Mutating a minibinder against an archaeal AbiEii/AbiGii family nucleotidyl transferase

The target, a nucleotidyl transferase of the AbiEii/AbiGii toxin family from a Candidatus Methanomethylophilaceae archaeon: MITKKEHIEQLFEMIAEFVPVECTLFMIGGGALMTRALKNYTKDVDLVTKDDASYIMVDNALKEAGFKPTIPGDEYSRLELSNIYVKDEFRVDLFSTRVCHKLSLSDGMVQRADFYGQFGRIRLMICSLEDILLFKSITEREGDYEDCKNICRSSIDWDAVLDESVSQSKDEHEVWITYICGCLMRLSEDGYHIPILDSIKRMNDAFMKNWIEKLENYRD

The starting design, a 92-residue minibinder: MDAYDIIQKLIRAVDDFGYTIDPDDDEDVIEFFEALLEAIEEFKEEFDDFDDEETEEVIEIIYAIFEIFFKENGIDEDLQDIFFDELDEILD

The two are predicted to dock like this:
């Protein structure tokens, strides 16, 4: 359990010794919220790389720093293209571009990310609140929903959330729109102002219509 | 939970299959089937809130979703038979 951002900095100082060339890492999830003072602890440090070359380099650096890769025992094992690395109190979840088989680290997300710090050759970026919200909205965990509520207390660029959702929709993995729609509807029911809700509902309805048409054509 | 919600949850589950399960690993496929069947057993409790016509429609849609899913993912026919035999028992 990580309870201070200094623990996060210690993590990157530890693995930076083993990173041979410049590498940019993007932090999402609870660790990113801790650095933005929206969360007091995190179980995991969730990292995304822009490409497979960076992924392999960080995987090697984690192992050389003494982290052990594990077989995930939770729902993430069925949804992930990644590995979980454990050493002492640190638990690192590492993704190459795509998170939970649904959303990818896009160029837009990279541009919205904020620089956190340089640790040797590691350039650590923190994803924006808008993009953290999106990554949290595609899970069905109550803890992630609680984080979404906390994010929504901040000033959110809802146009950026919608634009990213639209940009990601040209991938074949449109099912994630149903998760985002469900999360935003729930937030609205809980009293948060969600200006893009009607737009997200229209995207969800389009996805469901395609499925309904498949069902009707199949049964004919 | 209404019929639309049940259908959406099933569509989510089957759409995720190809990214989390190796379709050539029979043990993975069977474990996934068991999870789906457990979810359907839980949804069956919602059928008490449906009239007979709604129940028949939802059941037909459940079968169609899985038939489309198995076709789109190239699931072995012997494994499909196992799944549908167990689904028949749950929905009967």
């Amino acid at each position: 359990m990580i309870t201070k951002k200094e623990h996060i900095e210690q993590l990157f100082e530890m693995i930076a010794e083993f990173v041979p060339v410049e590498c940019t890492l993007f932090m999402i999830g609870g660790g990113a919220l801790m650095t933005r003072a929206l969360k007091n602890y995190t179980k995991d440090v969730d990292l995304v790389t822009k490409d497979d070359a960076s992924y392999i380099m960080v995987d090697n650096a984690l192992k050389e720093a003494g982290f052990k890769p594990t077989i995930p025992g939770d729902e993430y094992s069925r949804l992930e293209l990644s590995n979980i690395y454990v050493k002492d109190e640190f638990r690192v979840d590492l993704f190459s571009t795509r998170v939970c088989h649904k959303l990818s680290l896009s160029d837009g997300m990279v541009q919205r990310a904020d620089f956190y710090g340089q640790f040797g050759r590691i350039r650590l970026m923190i994803c924006s609140l808008e993009d953290i919200l999106l990554f949290k909205s595609i899970t069905e965990r109550e803890g992630d929903y609680e984080d979404c509520k906390n994010i929504c207390r901040s000033s959110i660029d809802w146009d950026a959330v919608l634009d990213e959702s639209v940009s990601q929709s040209k991938d074949e993995h449109e099912v994630w729109i149903t998760y985002i729609c469900g999360c935003l509807m729930r937030l609205s029911e809980d009293g948060y102002h969600i200006p893009i809700l009607d737009s997200i509902k229209r995207m969800n309805d389009a996805f469901m219509k395609n499925w309904i048409e498949k069902l009707e054509n199949y049964r004919d | 939970m209404d019929a639309y919600d049940i259908i959406q949850k099933l569509i989510r589950a089957v759409d995720d299959f190809g990214y989390t399960i190796d379709p050539d690993d029979d043990e993975d496929v069977i474990e996934f089937f068991e999870a789906l069947l457990e979810a359907i057993e839980e949804f069956k409790e919602e059928f008490d809130d449906f009239d007979d016509e709604e129940t028949e429609e939802v059941i037909e849609i459940i079968y169609a979703i899985f038939e489309i899913f198995f076709k789109e993912n190239g699931i072995d026919e012997d494994l499909q038979d196992i799944f549908f035999d167990e689904l028949d028992e749950i929905l009967d």

The site was mostly helical. The target's F207, M208, W211 and L215 formed a hydrophobic patch, with K214, Y218 and R219 further along the same stretch. The rest included V175, T178 and Y179, R78 and L79, and the loop residues H101, K102 and E140. The binder's helix 1 ran from that patch to the loops, while its helix 3 lay along the target from W211 to R219.

All structures and binding effects here came from evaluating computer models, and none was measured. Each trial was made on the running best, initially the starting design, and compared with it.

1. Consider A64E. Relative to the starting design, predicted affinity was neither raised nor lowered. The binder's A64, in helix 3, had rested against the target's R219. Glutamate kept that contact, added a salt bridge to the same arginine and reached Y218. An exposed ion pair often earns little more than it costs to pull the charges away from water, which may be why this one brought no benefit. The mutation was not kept.

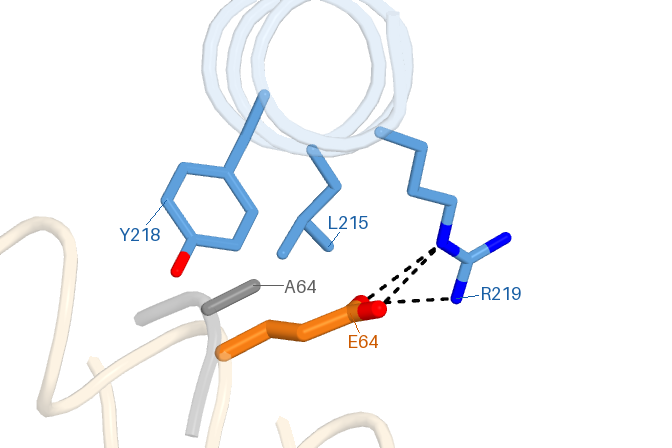
A64E beside the target's L215, Y218 and R219, with the old side chain in gray, the new one in orange and target residues in blue. Each close-up shows one of several predicted models, with close polar atoms joined by dashes; the text follows the consensus of the predictions, so the two can differ.

2. Due to A64S, the modelled interaction was neither reinforced nor undermined. Serine sat against the target's R219 just as alanine had, and its hydroxyl found no hydrogen bond across the interface. Together with the glutamate result, this suggested that position 64 tolerated polar side chains without rewarding them. Alanine stayed.

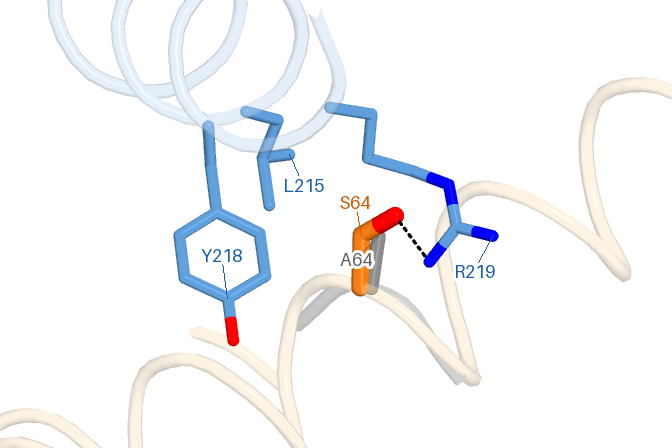
A64S with the target's L215, Y218 and R219.

3. The short version for I11V+R12Y+I68R: likely far worse binding. The complex could no longer be modelled with confidence, so only the old contacts were informative. In helix 1, the binder's I11 had filled the space by the target's F207, M208 and W211. R12 had formed a salt bridge with E140 and hydrogen bonds with T178. In helix 3, I68 had covered W211, K214, L215 and Y218. Shrinking a hydrophobic residue, removing a paired charge and putting a positive charge beside K214 were all plausible causes, but they could not be separated here. All three mutations were dropped.

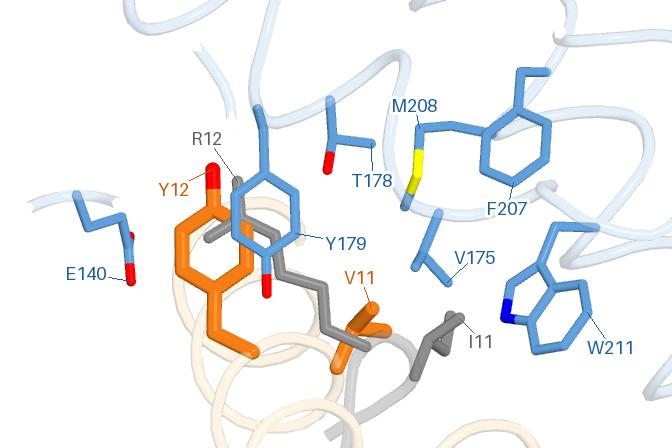
R12Y and I11V with the target's E140, V175, T178, Y179, F207, M208 and W211.

4. Following E67D, the binder was predicted to bind more strongly. Both the old glutamate and the new aspartate, in helix 3, lay against the target's Y218 and hydrogen bonded to it. The differences appeared in the binder's helix 1. Y4 gained a hydrogen bond to N204 and I7 reached L215, while R12 left V175 and V14 left W211. The shorter side chain may have let the binder settle a little differently, but the local contacts did not explain the gain. This became the running best.

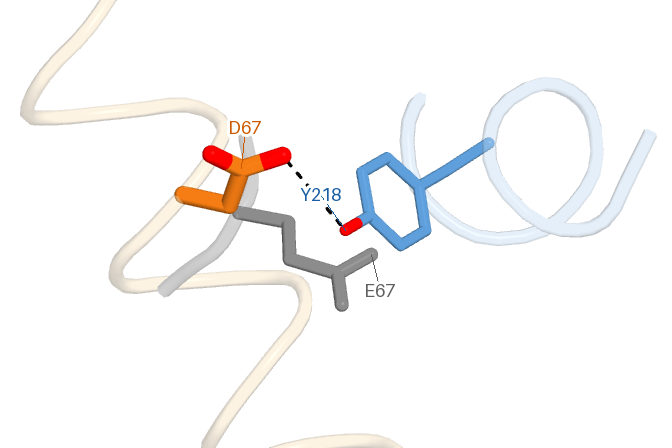
E67D next to the target's Y218.

5. Consider I11M. Relative to the running best, computed affinity was lowered. Methionine still touched the target's M208 and W211 but missed F207, and the binder's I7 lost its contact with L215. Both side chains are hydrophobic, so the difference was probably one of shape. Branched isoleucine seemed to fill this spot better than a slender, flexible chain did. I11 was retained.

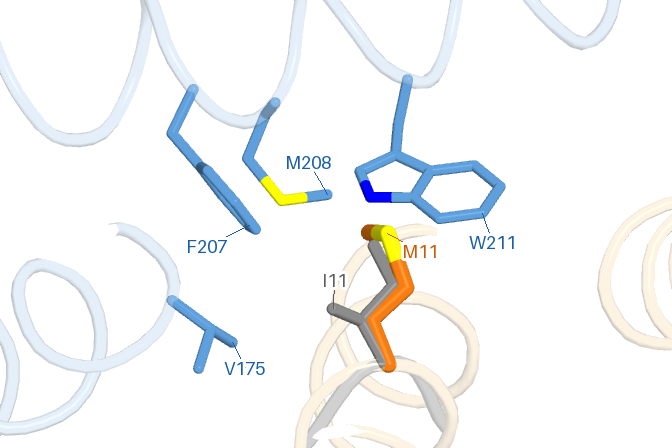
I11M among the target's V175, F207, M208 and W211.

6. Due to F17G+E60Y+I61Y, the predicted interaction was undermined. In helix 3, E60 and I61 had only grazed the target's R219 and L215, respectively. The tyrosines did more: Y60 lay against Y218 and R219 and hydrogen bonded to the R219 backbone, while Y61 met L215 and also hydrogen bonded to R219. Position 17, in helix 1, had no lasting target contact before or after.

Elsewhere the binder's V14 regained W211, but its Y4, I7 and T20 lost contacts with N204, L215 and L79, respectively. Glycine in place of phenylalanine can weaken a helix and leave a hole in the binder's own structure, which may have outweighed the new contacts. No mutation was tested alone, and none was kept.

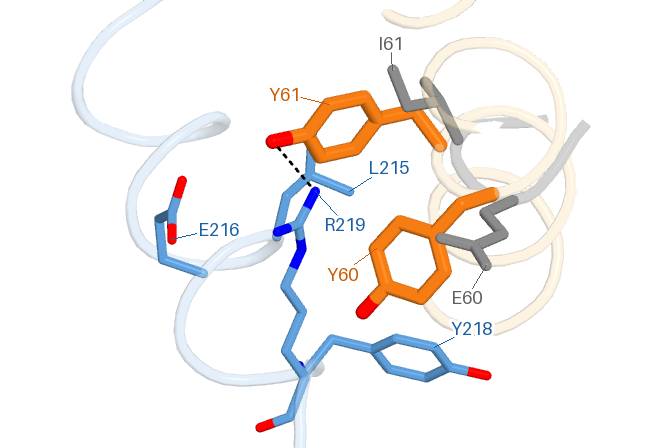
E60Y and I61Y near the target's L215, E216, Y218 and R219.

7. The short version for D16Y: likely no change in binding. The binder's D16, in helix 1, had a salt bridge with the target's K102, a hydrogen bond to Y179 and a contact with L79. Tyrosine gave these up and lay against Y76 and H101 instead, while the binder's T20 came off L79. Aromatic packing apparently made up for the lost polar contacts, so that salt bridge looked replaceable. The running best kept D16.

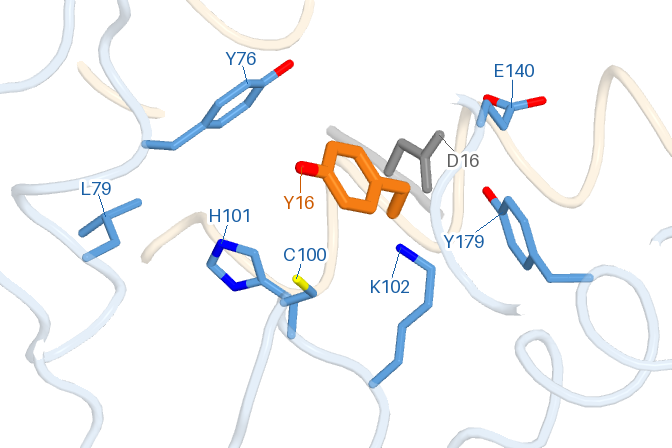
D16Y with the target's Y76, L79, H101, K102 and Y179.

8. Following R12V, the binder was expected to bind far more weakly. Arginine had paired with the target's E140 and hydrogen bonded to both the side chain and the backbone of T178, while leaning on T178 and Y179. Valine touched V175, T178 and Y179 but could supply none of the polar interactions. Helix 1 also loosened elsewhere, with Y4 losing N204, I7 losing L215 and Q8 losing T178. As a single mutation, this showed how much depended on R12, probably because it tied the whole helix in place. It was rejected.

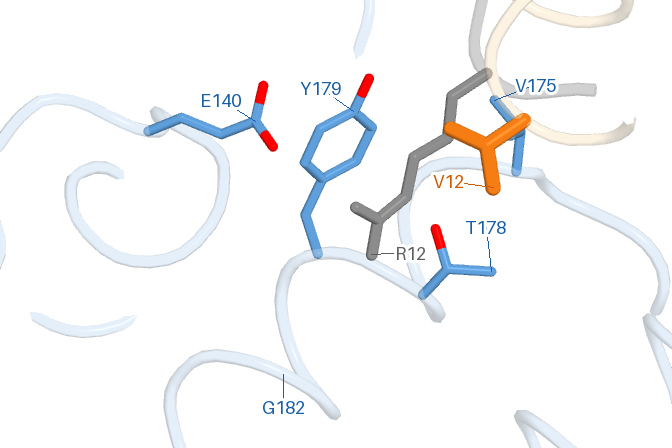
R12V facing the target's E140, V175, T178 and Y179.

9. Consider R12I. Relative to the running best, predicted affinity was lowered by a large margin. Isoleucine met the same target residues as valine had, V175, T178 and Y179, and likewise lost the salt bridge and hydrogen bonds. The binder's K9 now paired with E140, but that did not rescue the design, and Y4, I7 and I11 all lost contacts. A larger hydrophobe was no remedy, which suggested that the site needed arginine's combination of reach, charge and hydrogen bond donors. R12 stayed.

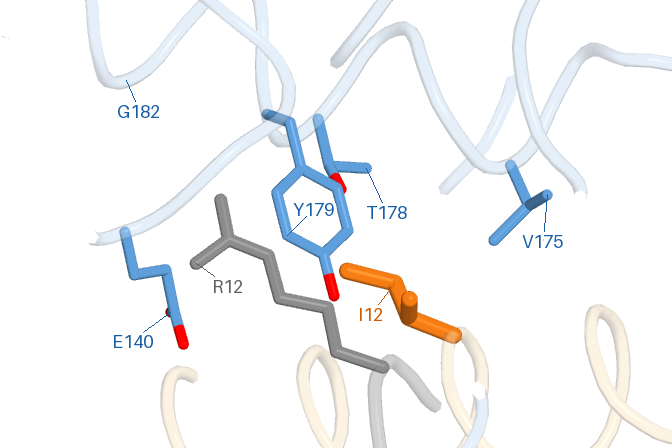
R12I facing the target's E140, V175, T178 and Y179.

10. Due to T20V+I61L+I68M, the modelled interaction was reinforced. At position 20, in helix 1, valine kept threonine's contact with the target's L79 but lost the packing and backbone hydrogen bond with R78. L61 only brushed L215, as I61 had. M68 kept the contacts with W211, K214 and Y218 and also reached L215. The binder's A64 shifted from Y218 toward L215 and R219, K9 paired with E140, and I7 left L215.

A flexible methionine spreading over the hydrophobic patch was a reasonable explanation, though the gain could only be credited to the group. All three mutations were carried forward.

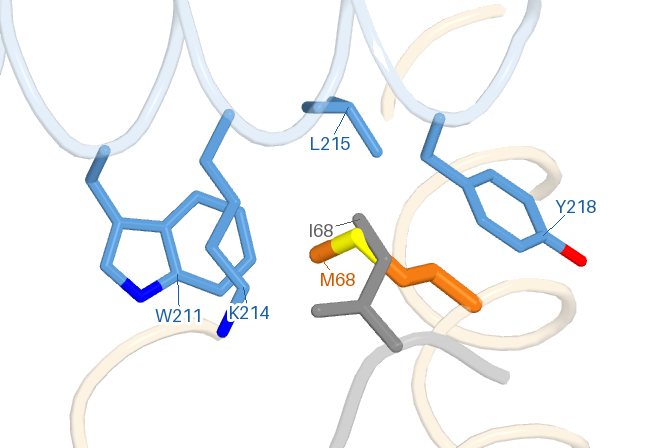
I68M against the target's W211, K214, L215 and Y218.

11. The short version for I65L: likely better binding. Leucine, in helix 3, touched the same target residues as isoleucine, W211 and L215. It branches further from the backbone and favors helices more, so it may have improved the fit or steadied the helix. The surrounding changes were mixed. The binder's I7 reached M208 and E60 reached R219, but E57 came close to the like-charged E216. Its Y4 also lost N204, K71 lost Y218, and E72 lost a salt bridge with K214. The design with L65 became the running best.

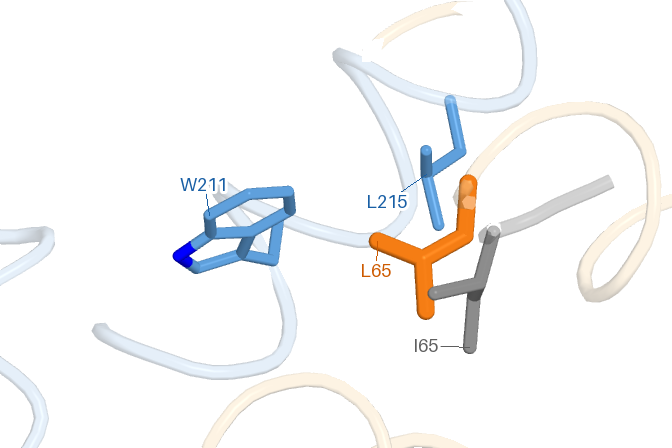
I65L against the target's W211 and L215.

12. Following D28H, the binder was predicted to bind about as strongly as before. D28 sat in helix 2 and had only a glancing contact with the target's R78, and histidine had no consistent contact at all. The binder's I7 slipped off M208 without an evident penalty. Position 28 was probably too peripheral for its charge to matter, and the mutation was left out.

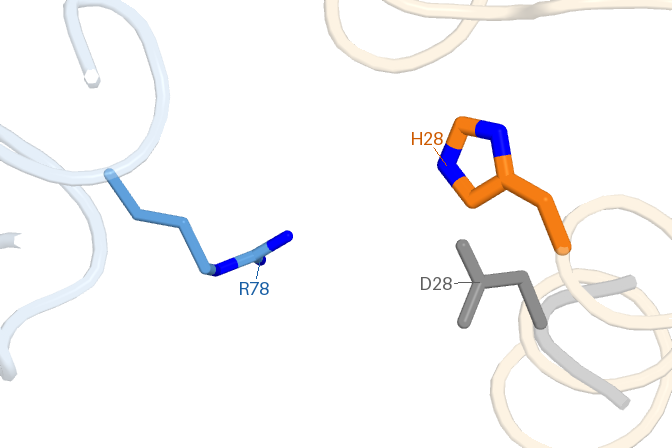
D28H near the target's R78.

13. Consider Y4V+I11T+L65F. Relative to the running best, expected affinity was lowered. V4 made firmer contact than tyrosine had, meeting the target's M208 and I212. However, T11 lost F207 and M208, and F65 lost L215, leaving both on W211 alone. The binder's Q8 lost a hydrogen bond to N204, D15 took over the K102 salt bridge from D16, and E72 regained K214.

A smaller, polar residue at 11 and a rigid ring at 65 plausibly covered the hydrophobic patch less well. That agreed with I11M, which also lost F207, but the blame could not be assigned to one mutation. The set was discarded.

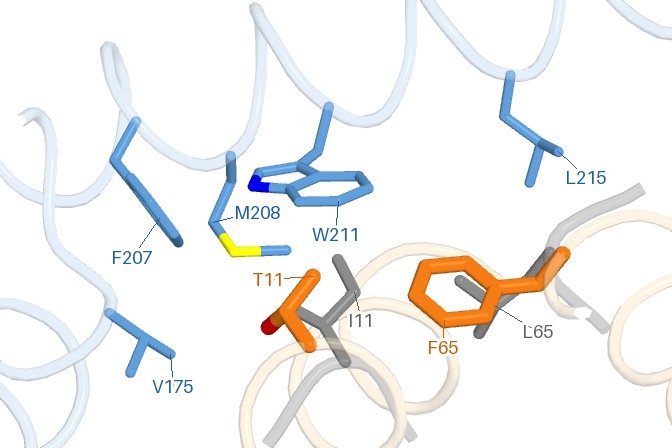
I11T and L65F with the target's V175, F207, M208, W211 and L215.

14. Due to A64G, the computed interaction was undermined. Alanine now sat against the target's L215 and R219, whereas glycine only skimmed these and Y218. The binder's I7 lost M208 and E60 lost R219, although Y4 regained N204. Glutamate and serine had been tolerated in the starting design, so the position seemed to need a side chain more than any particular chemistry. Glycine offers little surface for packing and also makes a helix more flexible. A64 was retained.

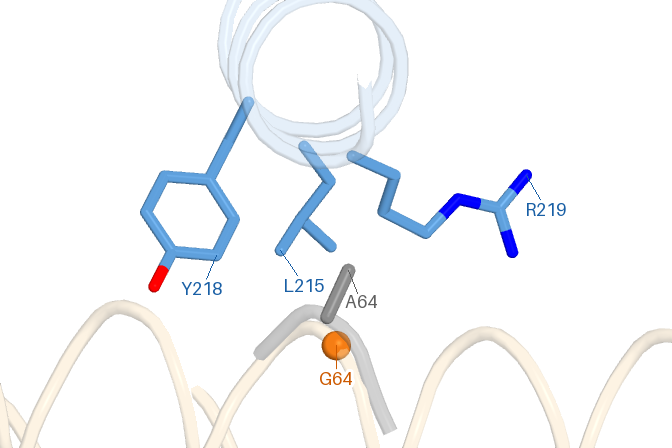
A64G beside the target's L215, Y218 and R219.

15. The short version for D67E: likely no change in binding. This reversed the mutation from trial 4. Glutamate still lay against the target's Y218, with the hydrogen bond now involving backbone, and the binder's M68 lost contact with K214. Aspartate's earlier advantage did not reappear, so it may have depended on neighbors in helix 3 that had since changed. D67 stayed.

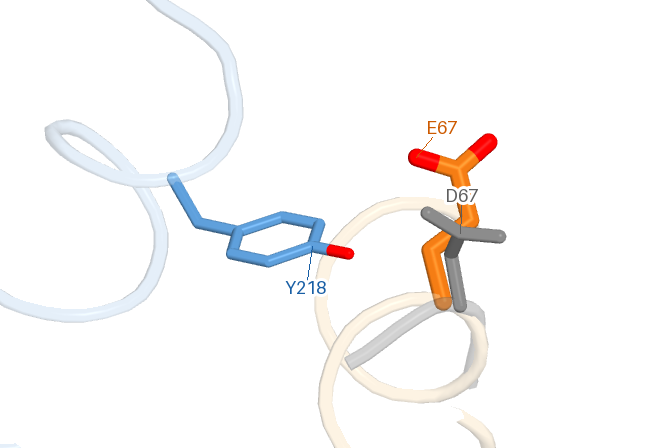
D67E next to the target's Y218.

The best design overall came from trial 11 and carried T20V+I61L+I65L+E67D+I68M. It was predicted to bind far better than the starting design, and its interface was modelled with confidence.

Its sequence: MDAYDIIQKLIRAVDDFGYVIDPDDDEDVIEFFEALLEAIEEFKEEFDDFDDEETEEVIELIYALFDMFFKENGIDEDLQDIFFDELDEILD

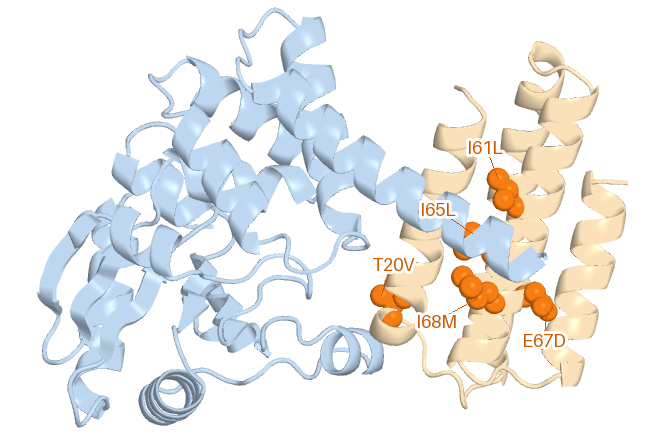
The whole final complex, with the target in pale blue, the binder in pale orange and the side chains that differ from the start as orange spheres.

For this target, the predictions favored a polar anchor combined with well-fitted hydrophobic packing. The anchor was the binder's R12, paired with the target's E140 and hydrogen bonded to T178. The packing centered on isoleucine at binder position 11, against F207, M208 and W211, and leucine at 65, against W211 and L215. Methionine at 68 extended it toward K214 and Y218, though its support came only from a combined trial with V20 and L61.

The edges were more forgiving. Position 64 accepted alanine, serine or glutamate, either acidic residue ultimately served at 67 beside Y218, and the mutations at 16 and 28 made little predicted difference. The models argued against aliphatic replacements for R12, methionine at 11 and glycine at 64. They also gave no reason to add contacts around R219 for their own sake, since neither the extra salt bridge nor the design with two new tyrosines there improved predicted binding.